A nanobody against an ABC system middle component, edit by edit

The target is a three-component ABC system middle component from Alicyclobacillus. The site is awkward because it is greasy and charged at once. Its helices present Ile3, Leu6, Ala7, Leu44, Leu88, Leu124 and Leu127, with Phe11 on a nearby loop, and among these sit the acids Glu4, Asp46, Glu84 and Glu91 and the bases Arg49 and Arg81. A binder has to cover the oily surface without leaving the charges unanswered. The one here is a nanobody, a single antibody domain that makes most of its contacts through three loops, CDR1 to CDR3. Structures and binding changes alike are computer predictions, and no experiment has confirmed them.

Target sequence: MGIENLAELSFNPFHMARIIMYFLSAAGGAASFPRVYLVLPMVLYDPSRSVLMRANARSSLYSLFLDDQSKREHLAGLQRRYMEYKPLTNESLVVGASREWLKVDSTIAVSQLVRYQDITEPNLRGLYKAAHYLGVILHKEPHDARVFMSLGVYPV

Starting nanobody sequence: QVQLVESGGGSAQPGGSLRLSCAVSGSFSFVVSLGWFRQAPGKQRELVARIIAFYGSTNYADSVKGRFTISRDNGWNTVYLQSNSLKPEDSAVYYCNVRKFNLGRGPSVDYWGQGTQVTVSS

In silico complex, binder last:
């Protein structure tokens, strides 16, 4: 049973729902629908995940991705990935709601807070840390329109 | 859908080195692994090295462990195979590979480059 099998298992919608929980926990417990659809395309893409894994509480969307051309390259292809991950995000929200991990109304909220620091397996902790810091940096941005304009993503 | 273009193949003396490159373009959605396989005449295609998505861990065939190193550049669109201490047994066509998770149920889907020949003189 190889580590490749572990990565394939990571695409299951229950695990994807867990990733969304770590994002929401760091985003004040809830986020708008458009923001939640950014989670998988940013966390499951190595360049953006690696940036997020090295973030801290003082990091911002601008400082991590936008203040230099070389940093913007970590967002390459984000629009396409945003659209392509929608079905998996949708399935993840359904299973997350059925497990009572998420409450899906006009916004998406986590039912109980989770902390990546509680995860002992270092590879999994890193993945959840990336989701956490995406939550931190997006929560600092009050307006969805500015987030999406800054990222160059059209959410529809 | 990804496109994969290999380069850097060629001839080497025993004990020499080659650096293979694979330019990866298109969608990086659902990537499970990126890597290198090789196929010698009359043999089945075999794994050489791969990088596992999310975790960044690497997996090597026993026959190349300690001699070959897989990596990718800071731009994240090029996968490299640094092939040191080459042996005649390493002669093969080397293929870049991306494996993607299949949302539609079924096995993961492999994408392949056209291959690049590596020949180590005997």
């Amino acid at each position: 049973m190889g580590i490749e099998n572990l990565a394939e298992l990571s695409f299951n919608p229950f695990h994807m729902a867990r990733i969304i929980m770590y994002f929401l926990s760091a985003a004040g417990g809830a986020a708008s629908f458009p923001r939640v659809y950014l989670v998988l395309p940013m966390v499951l893409y190595d360049p953006s995940r690696s940036v997020l894994m090295r973030a801290n509480a003082r990091s911002s969307l601008y400082s991590l991705f936008l203040d230099d051309q070389s940093k913007r390259e970590h967002l390459a292809g984000l629009q396409r990935r945003y659209m392509e991950y929608k079905p998996l995000t949708n399935e993840s929200l359904v299973v997350g709601a059925s497990r009572e991990w998420l409450k899906v109304d006009s916004t998406i909220a986590v039912s109980q807070l989770v902390r990546y620091q509680d995860i002992t397996e270092p590879n999994l902790r890193g993945l959840y840390k990336a989701a956490h810091y995406l939550g931190v940096i997006l929560h600092k941005e009050p307006h969805d329109a500015r987030v999406f304009m800054s990222l160059g993503v059209y959410p529809v | 859908q990804v496109q994969l273009v290999e380069s850097g193949g060629g001839s080497a003396q025993p004990g020499g080195s080659l650096r293979l490159s694979c330019a990866v373009s298109g969608s990086f959605s659902f990537v499970v692994s990126l890597g290198w396989f090789r196929q010698a005449p009359g043999k089945q295609r075999e794994l050489v090295a791969r990088i596992i998505a999310f975790y960044g861990s690497t997996n090597y065939a026993d026959s190349v462990k300690g001699r070959f190193t897989i990596s990718r550049d800071n731009g994240w669109n090029t996968v490299y195979l640094q092939s040191n201490s080459l042996k005649p047994e390493d002669s093969a066509v080397y293929y870049c590979n991306v494996r993607k998770f299949n949302l539609g149920r079924g096995p993961s889907v492999d994408y392949w480059g056209q291959g690049t020949q590596v020949t180590v003189s005997s």

Residues are numbered sequentially along each chain, not by an antibody scheme. Each mutant is compared with the working design, the best nanobody so far.

1. The first mutant carries Gly26→Trp/Phe30→Pro/Tyr55→Leu/Phe101→Tyr. In the starting nanobody, Phe30 in CDR1 packs against target Phe11, Glu84, Tyr85 and Leu88, and its backbone hydrogen-bonds to Tyr85. Tyr55 in CDR2 hydrogen-bonds to Ser10 and lies on Asn123, Phe101 in CDR3 covers Phe11, and Gly26 only grazes Arg80. The mutant is predicted to bind much more weakly, and the model finds no reliable placement for it, so there are no new contacts to read. Proline removes an aromatic ring and stiffens the backbone at 30, which may contribute, but the four edits can't be separated. The starting nanobody remains the working design.

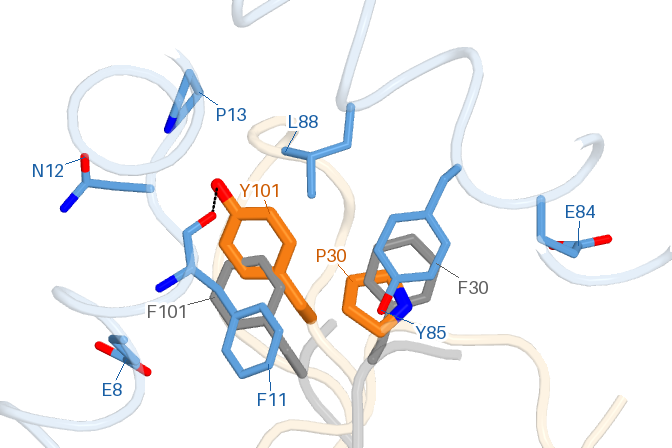
Close-up of Phe30→Pro and Phe101→Tyr near target Phe11, Pro13, Glu84, Tyr85 and Leu88, with the old side chains gray, the new ones orange and the target's residues blue. Each close-up shows one of several predicted models, with close polar atoms joined by dashes; the text goes by what most predictions agree on, which may be fewer bonds.

2. Next comes Phe30→Glu/Val31→Ile/Ser33→Gln, all in CDR1. Phe30 has the contacts just described, while Val31 and Ser33 make only marginal contact with target Phe11 and Glu4. This combination is predicted to be very harmful, again with no dependable pose. A likely factor is the glutamate, which would bring negative charge to a largely greasy spot beside the target's own Glu84. The working design is unchanged.

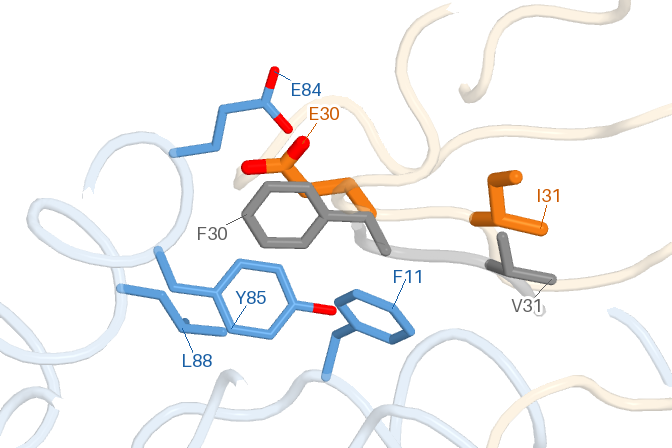
Close-up of Phe30→Glu and Val31→Ile near target Phe11, Glu84, Tyr85 and Leu88.

3. Ser27→Thr is a single edit in CDR1. The serine rests on target Arg80 and hydrogen-bonds to Glu84. The mutant is expected to be a weaker binder, and it is set aside. Thr27 still rests on Arg80 but loses the bond to Glu84. Elsewhere, Val32 lets go of Glu8, while the backbone of Ala53 gains a hydrogen bond to Arg49. Threonine also has a hydroxyl, so the extra methyl group may be what disfavors the old bond.

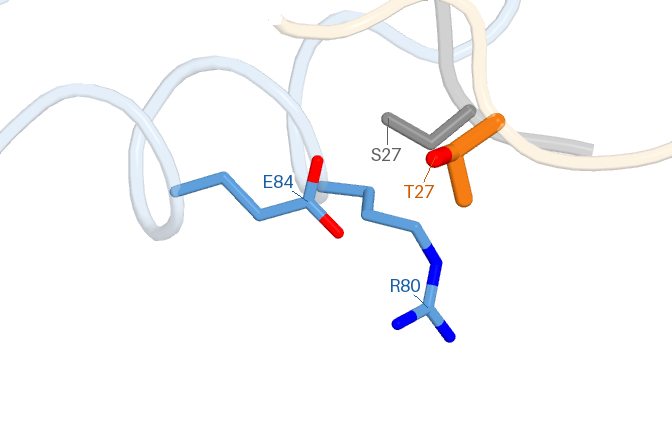
Close-up of Ser27→Thr near target Arg80 and Glu84.

4. This mutant combines Ser27→Arg/Val31→Leu/Tyr55→Asn/Phe101→Tyr. The residues replaced are the serine bonded to Glu84, a valine that grazes Phe11, the tyrosine that reaches Ser10 and Asn123, and the phenylalanine on Phe11. Binding is predicted to weaken severely, and no trustworthy pose emerges. Asparagine has no ring to replace that of Tyr55, a plausible part of the loss, though nothing here isolates it. The working design stands.

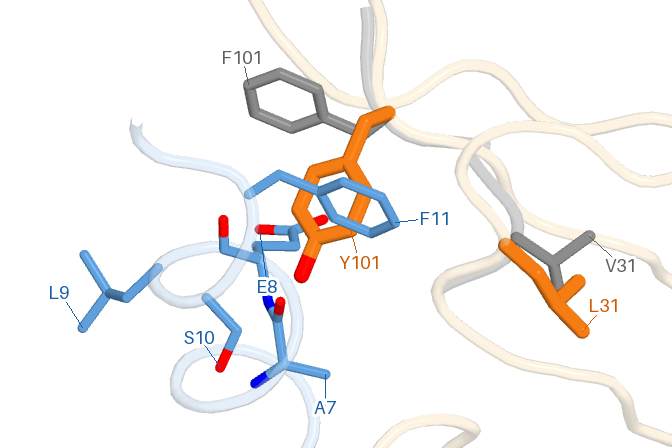
Close-up of Phe101→Tyr and Val31→Leu near target Ala7, Glu8, Ser10 and Phe11, with the variant laid onto the earlier design's pose.

5. Phe54→Ile is a lone edit in CDR2. The phenylalanine packs on target Ala7, Ser10, Phe11, Leu44 and Arg49. The mutant is predicted to bind more tightly, and Ile54 is carried forward. The isoleucine touches fewer residues, keeping Ser10 and Leu44, but its backbone now hydrogen-bonds to Arg49, as does that of neighboring Ala53. Perhaps the smaller side chain lets this stretch of the loop settle closer to the target.

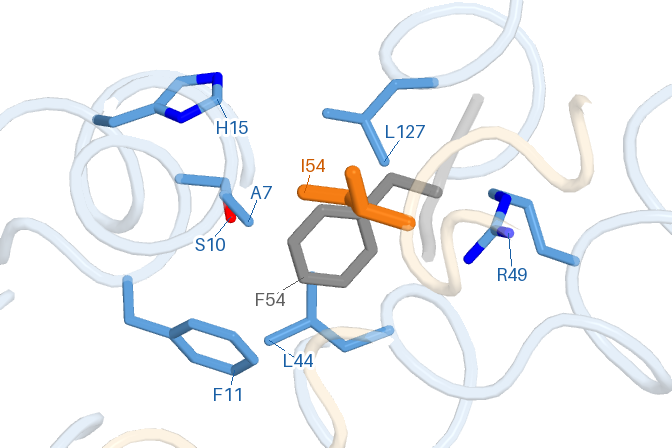
Close-up of Phe54→Ile near target Ala7, Ser10, Phe11, Leu44 and Arg49.

6. Four edits arrive together: Phe30→Met/Ile52→Leu/Tyr55→Phe/Leu103→Val. In the working design Phe30 keeps its original contacts, Ile52 packs on target Ile3, Tyr55 on Asn123, and Leu103 in CDR3 just reaches Leu88. The set is predicted to strengthen binding, and all four edits join the working design. Met30 holds Phe11, Tyr85, Leu88 and the backbone bond to Tyr85. Leu52 adds Leu6 and Ala7, Phe55 adds Leu6, Leu124 and Leu127, and Val103 packs on Pro87 and Leu88. Ser27 and Phe28 give up their packing on Arg80 and Tyr45. Losing the tyrosine's hydroxyl probably suits the oily surroundings of position 55, but the gain belongs to the set.

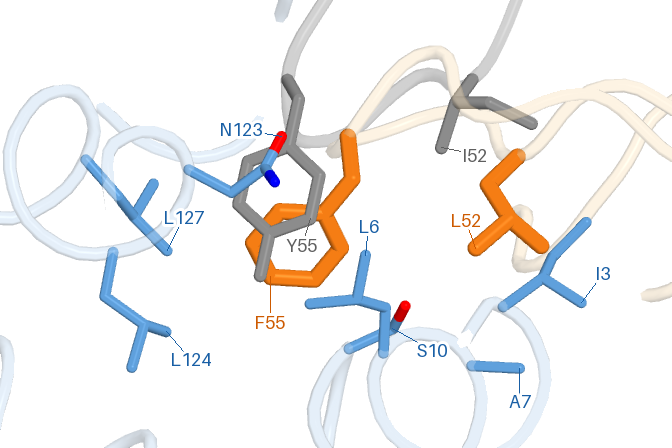
Close-up of Tyr55→Phe and Ile52→Leu near target Ile3, Leu6, Ala7, Asn123, Leu124 and Leu127.

7. Phe101→Val is tested alone. The phenylalanine packs on target Phe11. The edit is predicted to be harmful, and Phe101 stays. Valine still touches Phe11, but Met30 loses its packing on Leu88. The simplest inference is that a small side chain without a ring covers too little of this greasy patch.

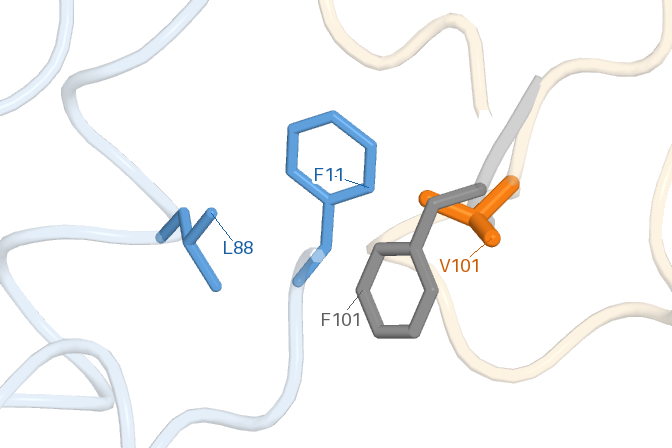
Close-up of Phe101→Val near target Phe11 and Leu88.

8. Ser27→Ile/Leu52→Arg/Ile54→Leu/Phe55→Leu follows. Ser27 bonds to Glu84, Leu52 packs on Ile3, Leu6 and Ala7, Ile54 packs on Phe11, Leu44 and Leu127 with its backbone bonded to Arg49, and Phe55 covers Leu6, Asn123, Leu124 and Leu127. The mutant is expected to be a weaker binder, and none of it is kept. Ile27 finds no steady partner, Arg52 only brushes Ser10, Leu54 loses Phe11, and Leu55 retains Asn123 alone. The charged arginine is probably a poor replacement for leucine on such an oily patch, although the other edits may share the cost.

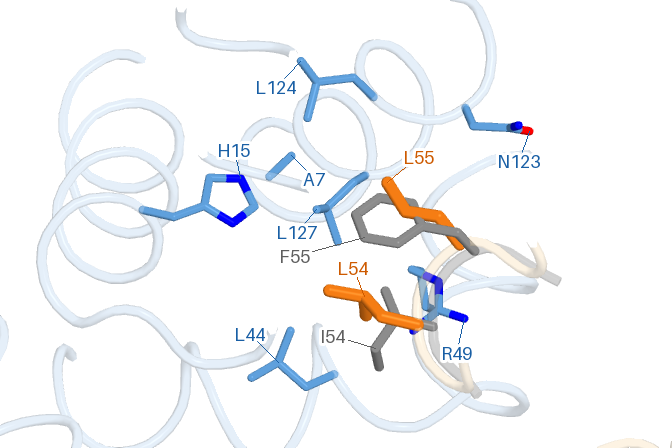
Close-up of Ile54→Leu and Phe55→Leu near target Leu44, Arg49, Asn123, Leu124 and Leu127.

9. Here the edits are Ile54→Trp/Asn59→Ile/Phe101→Leu. Ile54 and Phe101 have the contacts already given, and Asn59 in CDR2 lightly touches target Ile3. The model predicts a large loss of binding and cannot place the mutant with confidence. Tryptophan is far bulkier than isoleucine and may not fit at 54, but the blame can't be assigned. The working design carries on.

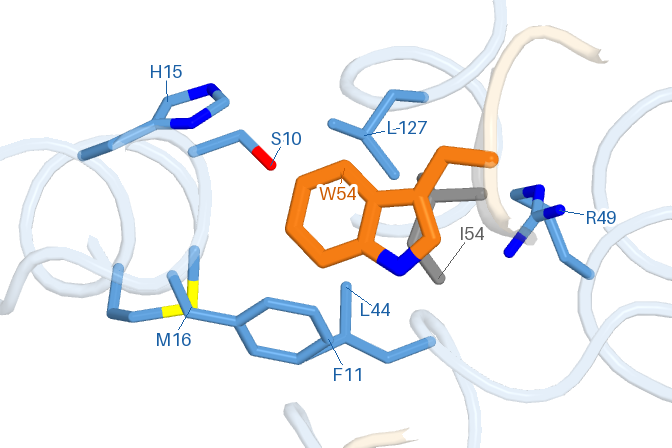
Close-up of Ile54→Trp near target Ser10, Phe11, Leu44, Arg49 and Leu127.

10. Ser27→Glu/Met30→Val/Ile54→Tyr alters the serine bonded to Glu84, the methionine on Phe11, Tyr85 and Leu88, and the isoleucine on Phe11, Leu44 and Leu127. It too is predicted to be very damaging, with no pose worth interpreting. Glu27 would set one negative charge near another, Glu84, which probably doesn't help. The working design is untouched.

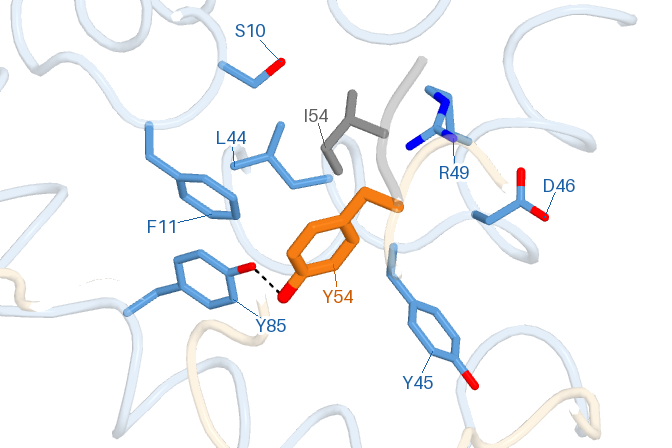
Close-up of Ile54→Tyr near target Ser10, Phe11, Leu44, Asp46 and Arg49.

11. Ala53→Lys/Phe101→Tyr/Pro107→Gly spans CDR2 and CDR3. Ala53 scarcely meets target Arg49, Phe101 packs on Phe11, and Pro107 has no steady contact. Together the edits are predicted to be helpful, and all three are carried forward. Lys53 forms a salt bridge with Asp46, while framework Arg72 gives up its own salt bridge to that residue. Tyr101 packs on Phe11, Pro13 and Leu88, and Gly107 still touches nothing steadily. Opposite charges at 53 and Asp46 offer a natural reason, but the share of each edit is unknown.

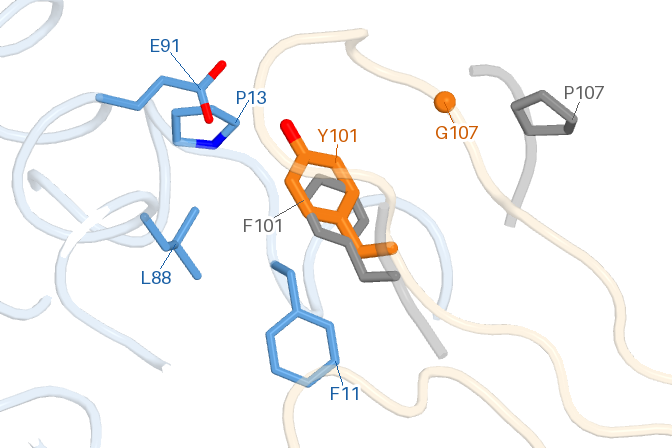
Close-up of Phe101→Tyr and Pro107→Gly near target Phe11, Pro13, Leu88 and Glu91.

12. Arg50→Tyr/Leu52→Ala/Phe55→Arg/Ser57→Phe rebuilds much of CDR2. Arg50 forms a salt bridge with target Glu4, Leu52 and Phe55 cover the greasy helices, and Ser57 packs on Ile3. Binding is predicted to be far weaker, so the edits are dropped. Tyr50 hydrogen-bonds to the backbone of Met1 and packs on Ile3 and Leu6, Phe57 and Ala52 each touch Leu6, and Arg55 merely skims Asn123. Ile54 loses Phe11, Leu44 and its backbone bond to Arg49. The new contacts seem not to repay the lost salt bridge and oily packing.

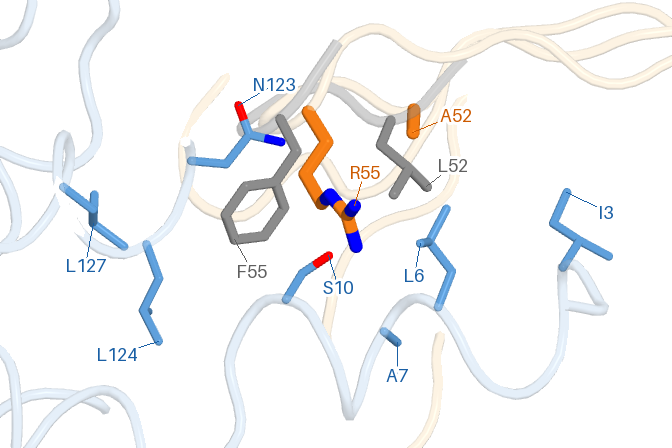
Close-up of Phe55→Arg and Leu52→Ala near target Ile3, Leu6, Ala7, Asn123, Leu124 and Leu127.

13. Ser27→Leu/Val32→Ser/Arg50→Ser/Phe55→Val changes both CDR1 and CDR2. The new residue here is Val32, which packs on target Ala7 and Phe11; the other three have the roles described above. The mutant is expected to be a much weaker binder, and the working design is retained. Leu27 and Ser50 make no steady contact, Ser32 keeps only Phe11, and Val55 holds Asn123, including through a backbone hydrogen bond, but leaves the leucines. Serine has no charge to offer Glu4, which is likely one cost among several.

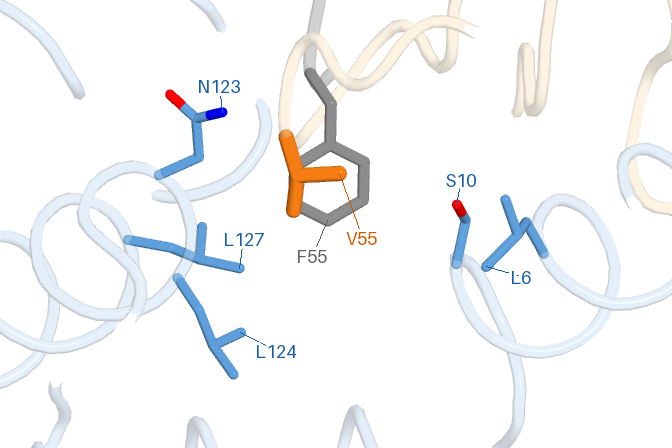
Close-up of Phe55→Val near target Leu6, Ser10, Asn123, Leu124 and Leu127.

14. Ser27→Asn/Ser29→Ile/Leu52→Tyr/Ser57→Leu comes next. Both serines in CDR1 hydrogen-bond to target Glu84, and Ser29 also packs on Glu84 and Tyr85. Leu52 and Ser57 sit on the Ile3 side of the site. The combination is predicted to weaken binding and is not adopted. Asn27 keeps its bond to Glu84. Ile29 loses its own, though it packs on Arg80, Arg81, Glu84 and Tyr85. Tyr52 bonds to Glu8, Arg50 switches its salt bridge from Glu4 to Glu8, and Met30 loses its backbone bond to Tyr85. An oily side chain at 29 can't answer Glu84 with a hydrogen bond, which may be part of the story.

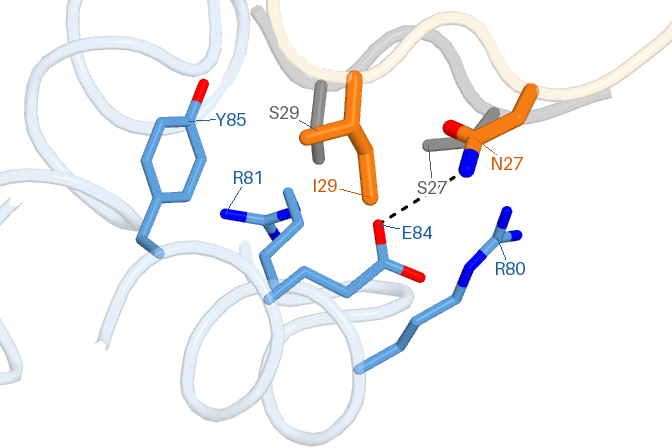
Close-up of Ser29→Ile and Ser27→Asn near target Arg80, Arg81, Glu84 and Tyr85.

15. Val31→Ile/Lys53→Gln/Tyr101→His touches three loop positions. Val31 grazes target Phe11, Lys53 pairs with Asp46, and Tyr101 packs on Phe11, Pro13 and Leu88. The edits are predicted to be harmful as a group, and the working design keeps its residues. Ile31 behaves like the valine, Gln53 barely meets Asp46, and His101 retains only Phe11. Glutamine is uncharged and can't replace the salt bridge, though Arg72 regains one to Asp46, so the smaller reach of His101 may matter as well.

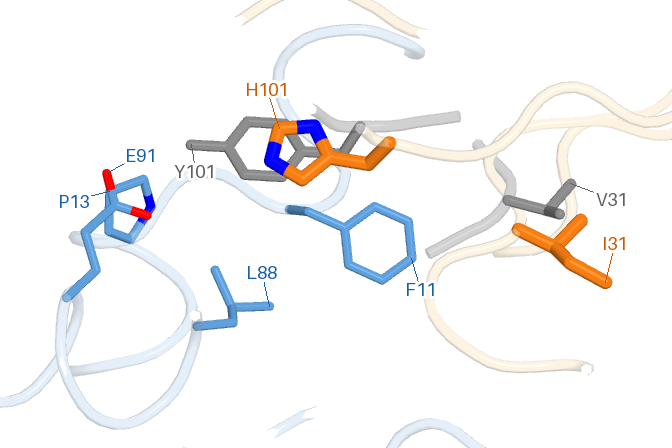
Close-up of Tyr101→His and Val31→Ile near target Phe11, Pro13, Leu88 and Glu91.

16. Gly104→Ala, in CDR3, is another single edit. The glycine makes only slight contact with target Glu91. The edit is predicted to be harmless, leaving binding about the same, and the glycine is kept. Ala104 has no steady contact, which fits a position that contributed little to begin with.

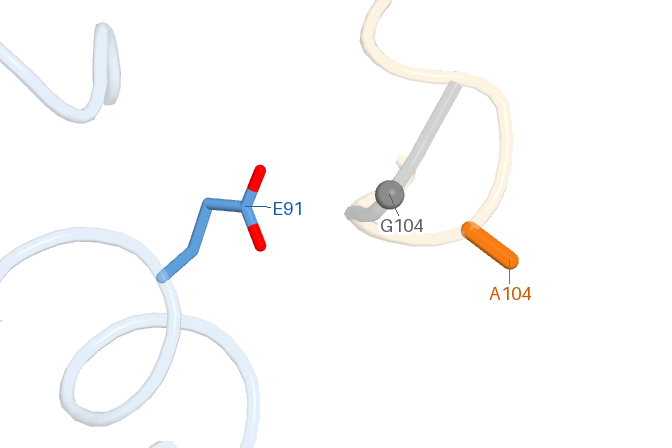
Close-up of Gly104→Ala near target Glu91.

17. Ser29→Leu/Met30→Leu/Ile54→Leu/Thr58→Ile puts greasy residues at four positions. Ser29 bonds to target Glu84, Met30 packs on Phe11, Tyr85 and Leu88, Ile54 on Phe11 and Leu44, and Thr58 brushes Ile3. Binding is predicted to weaken, and the edits are not taken up. Leu29 still packs on Glu84 and Tyr85 but has lost the hydrogen bond, and Ser27 loses its bond to Glu84 too. Leu30 drops Leu88, Leu54 trades Phe11 for Leu127, and Ile58 changes nothing. Leaving Glu84 without hydrogen bonds from either serine is a reasonable suspect.

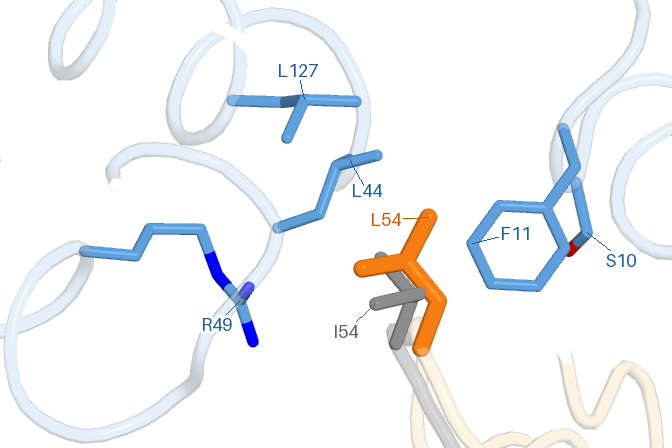
Close-up of Ile54→Leu near target Ser10, Phe11, Leu44, Arg49 and Leu127.

The best design overall is therefore the mutant from paragraph 11, which also carries the edits from paragraphs 5 and 6. It is predicted to bind far more tightly than the starting nanobody.

Final nanobody sequence: QVQLVESGGGSAQPGGSLRLSCAVSGSFSMVVSLGWFRQAPGKQRELVARILKIFGSTNYADSVKGRFTISRDNGWNTVYLQSNSLKPEDSAVYYCNVRKYNVGRGGSVDYWGQGTQVTVSS

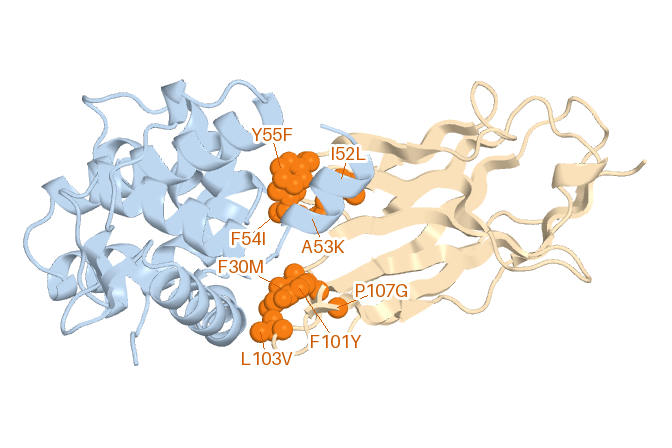
The whole final complex, with the target pale blue, the binder pale orange and the side chains that differ from the start shown as orange spheres.

What this target wants, as far as the predictions show, is a greasy center with polar or charged residues matched to the acids around it. In CDR2, they favor leucine at 52 and phenylalanine at 55, over Ile3, Leu6, Ala7, Leu124 and Leu127. Arginine at either position, or smaller side chains at 55, appear only in weaker mutants. Isoleucine at 54 has the clearest support, since it beat phenylalanine on its own. Tryptophan, tyrosine and leucine there all came in losing combinations, so their individual effects are uncertain.

Around that center, Arg50 answers Glu4 and Lys53 answers Asp46. In CDR1, Ser27 and Ser29 serve Glu84. Even threonine at 27 is predicted to cost binding, and oily residues at 29 lose the hydrogen bond. Position 30 seems to want a flexible, greasy methionine against Phe11, Tyr85 and Leu88; an acid there looks risky.

In CDR3, position 101 favors a large aromatic side chain over Phe11. Valine alone is predicted to be worse, and tyrosine, though it also appeared in two failed combinations, belongs to the best design. Val103 adds cover over Pro87 and Leu88, while position 104 tolerates a small change. The predictions favor avoiding acids near Glu84, lost charge opposite Glu4 or Asp46, and polar or charged side chains over the leucines. Most of these edits were tested in groups, so single edits at 30, 52, 53 and 55 would teach the most next.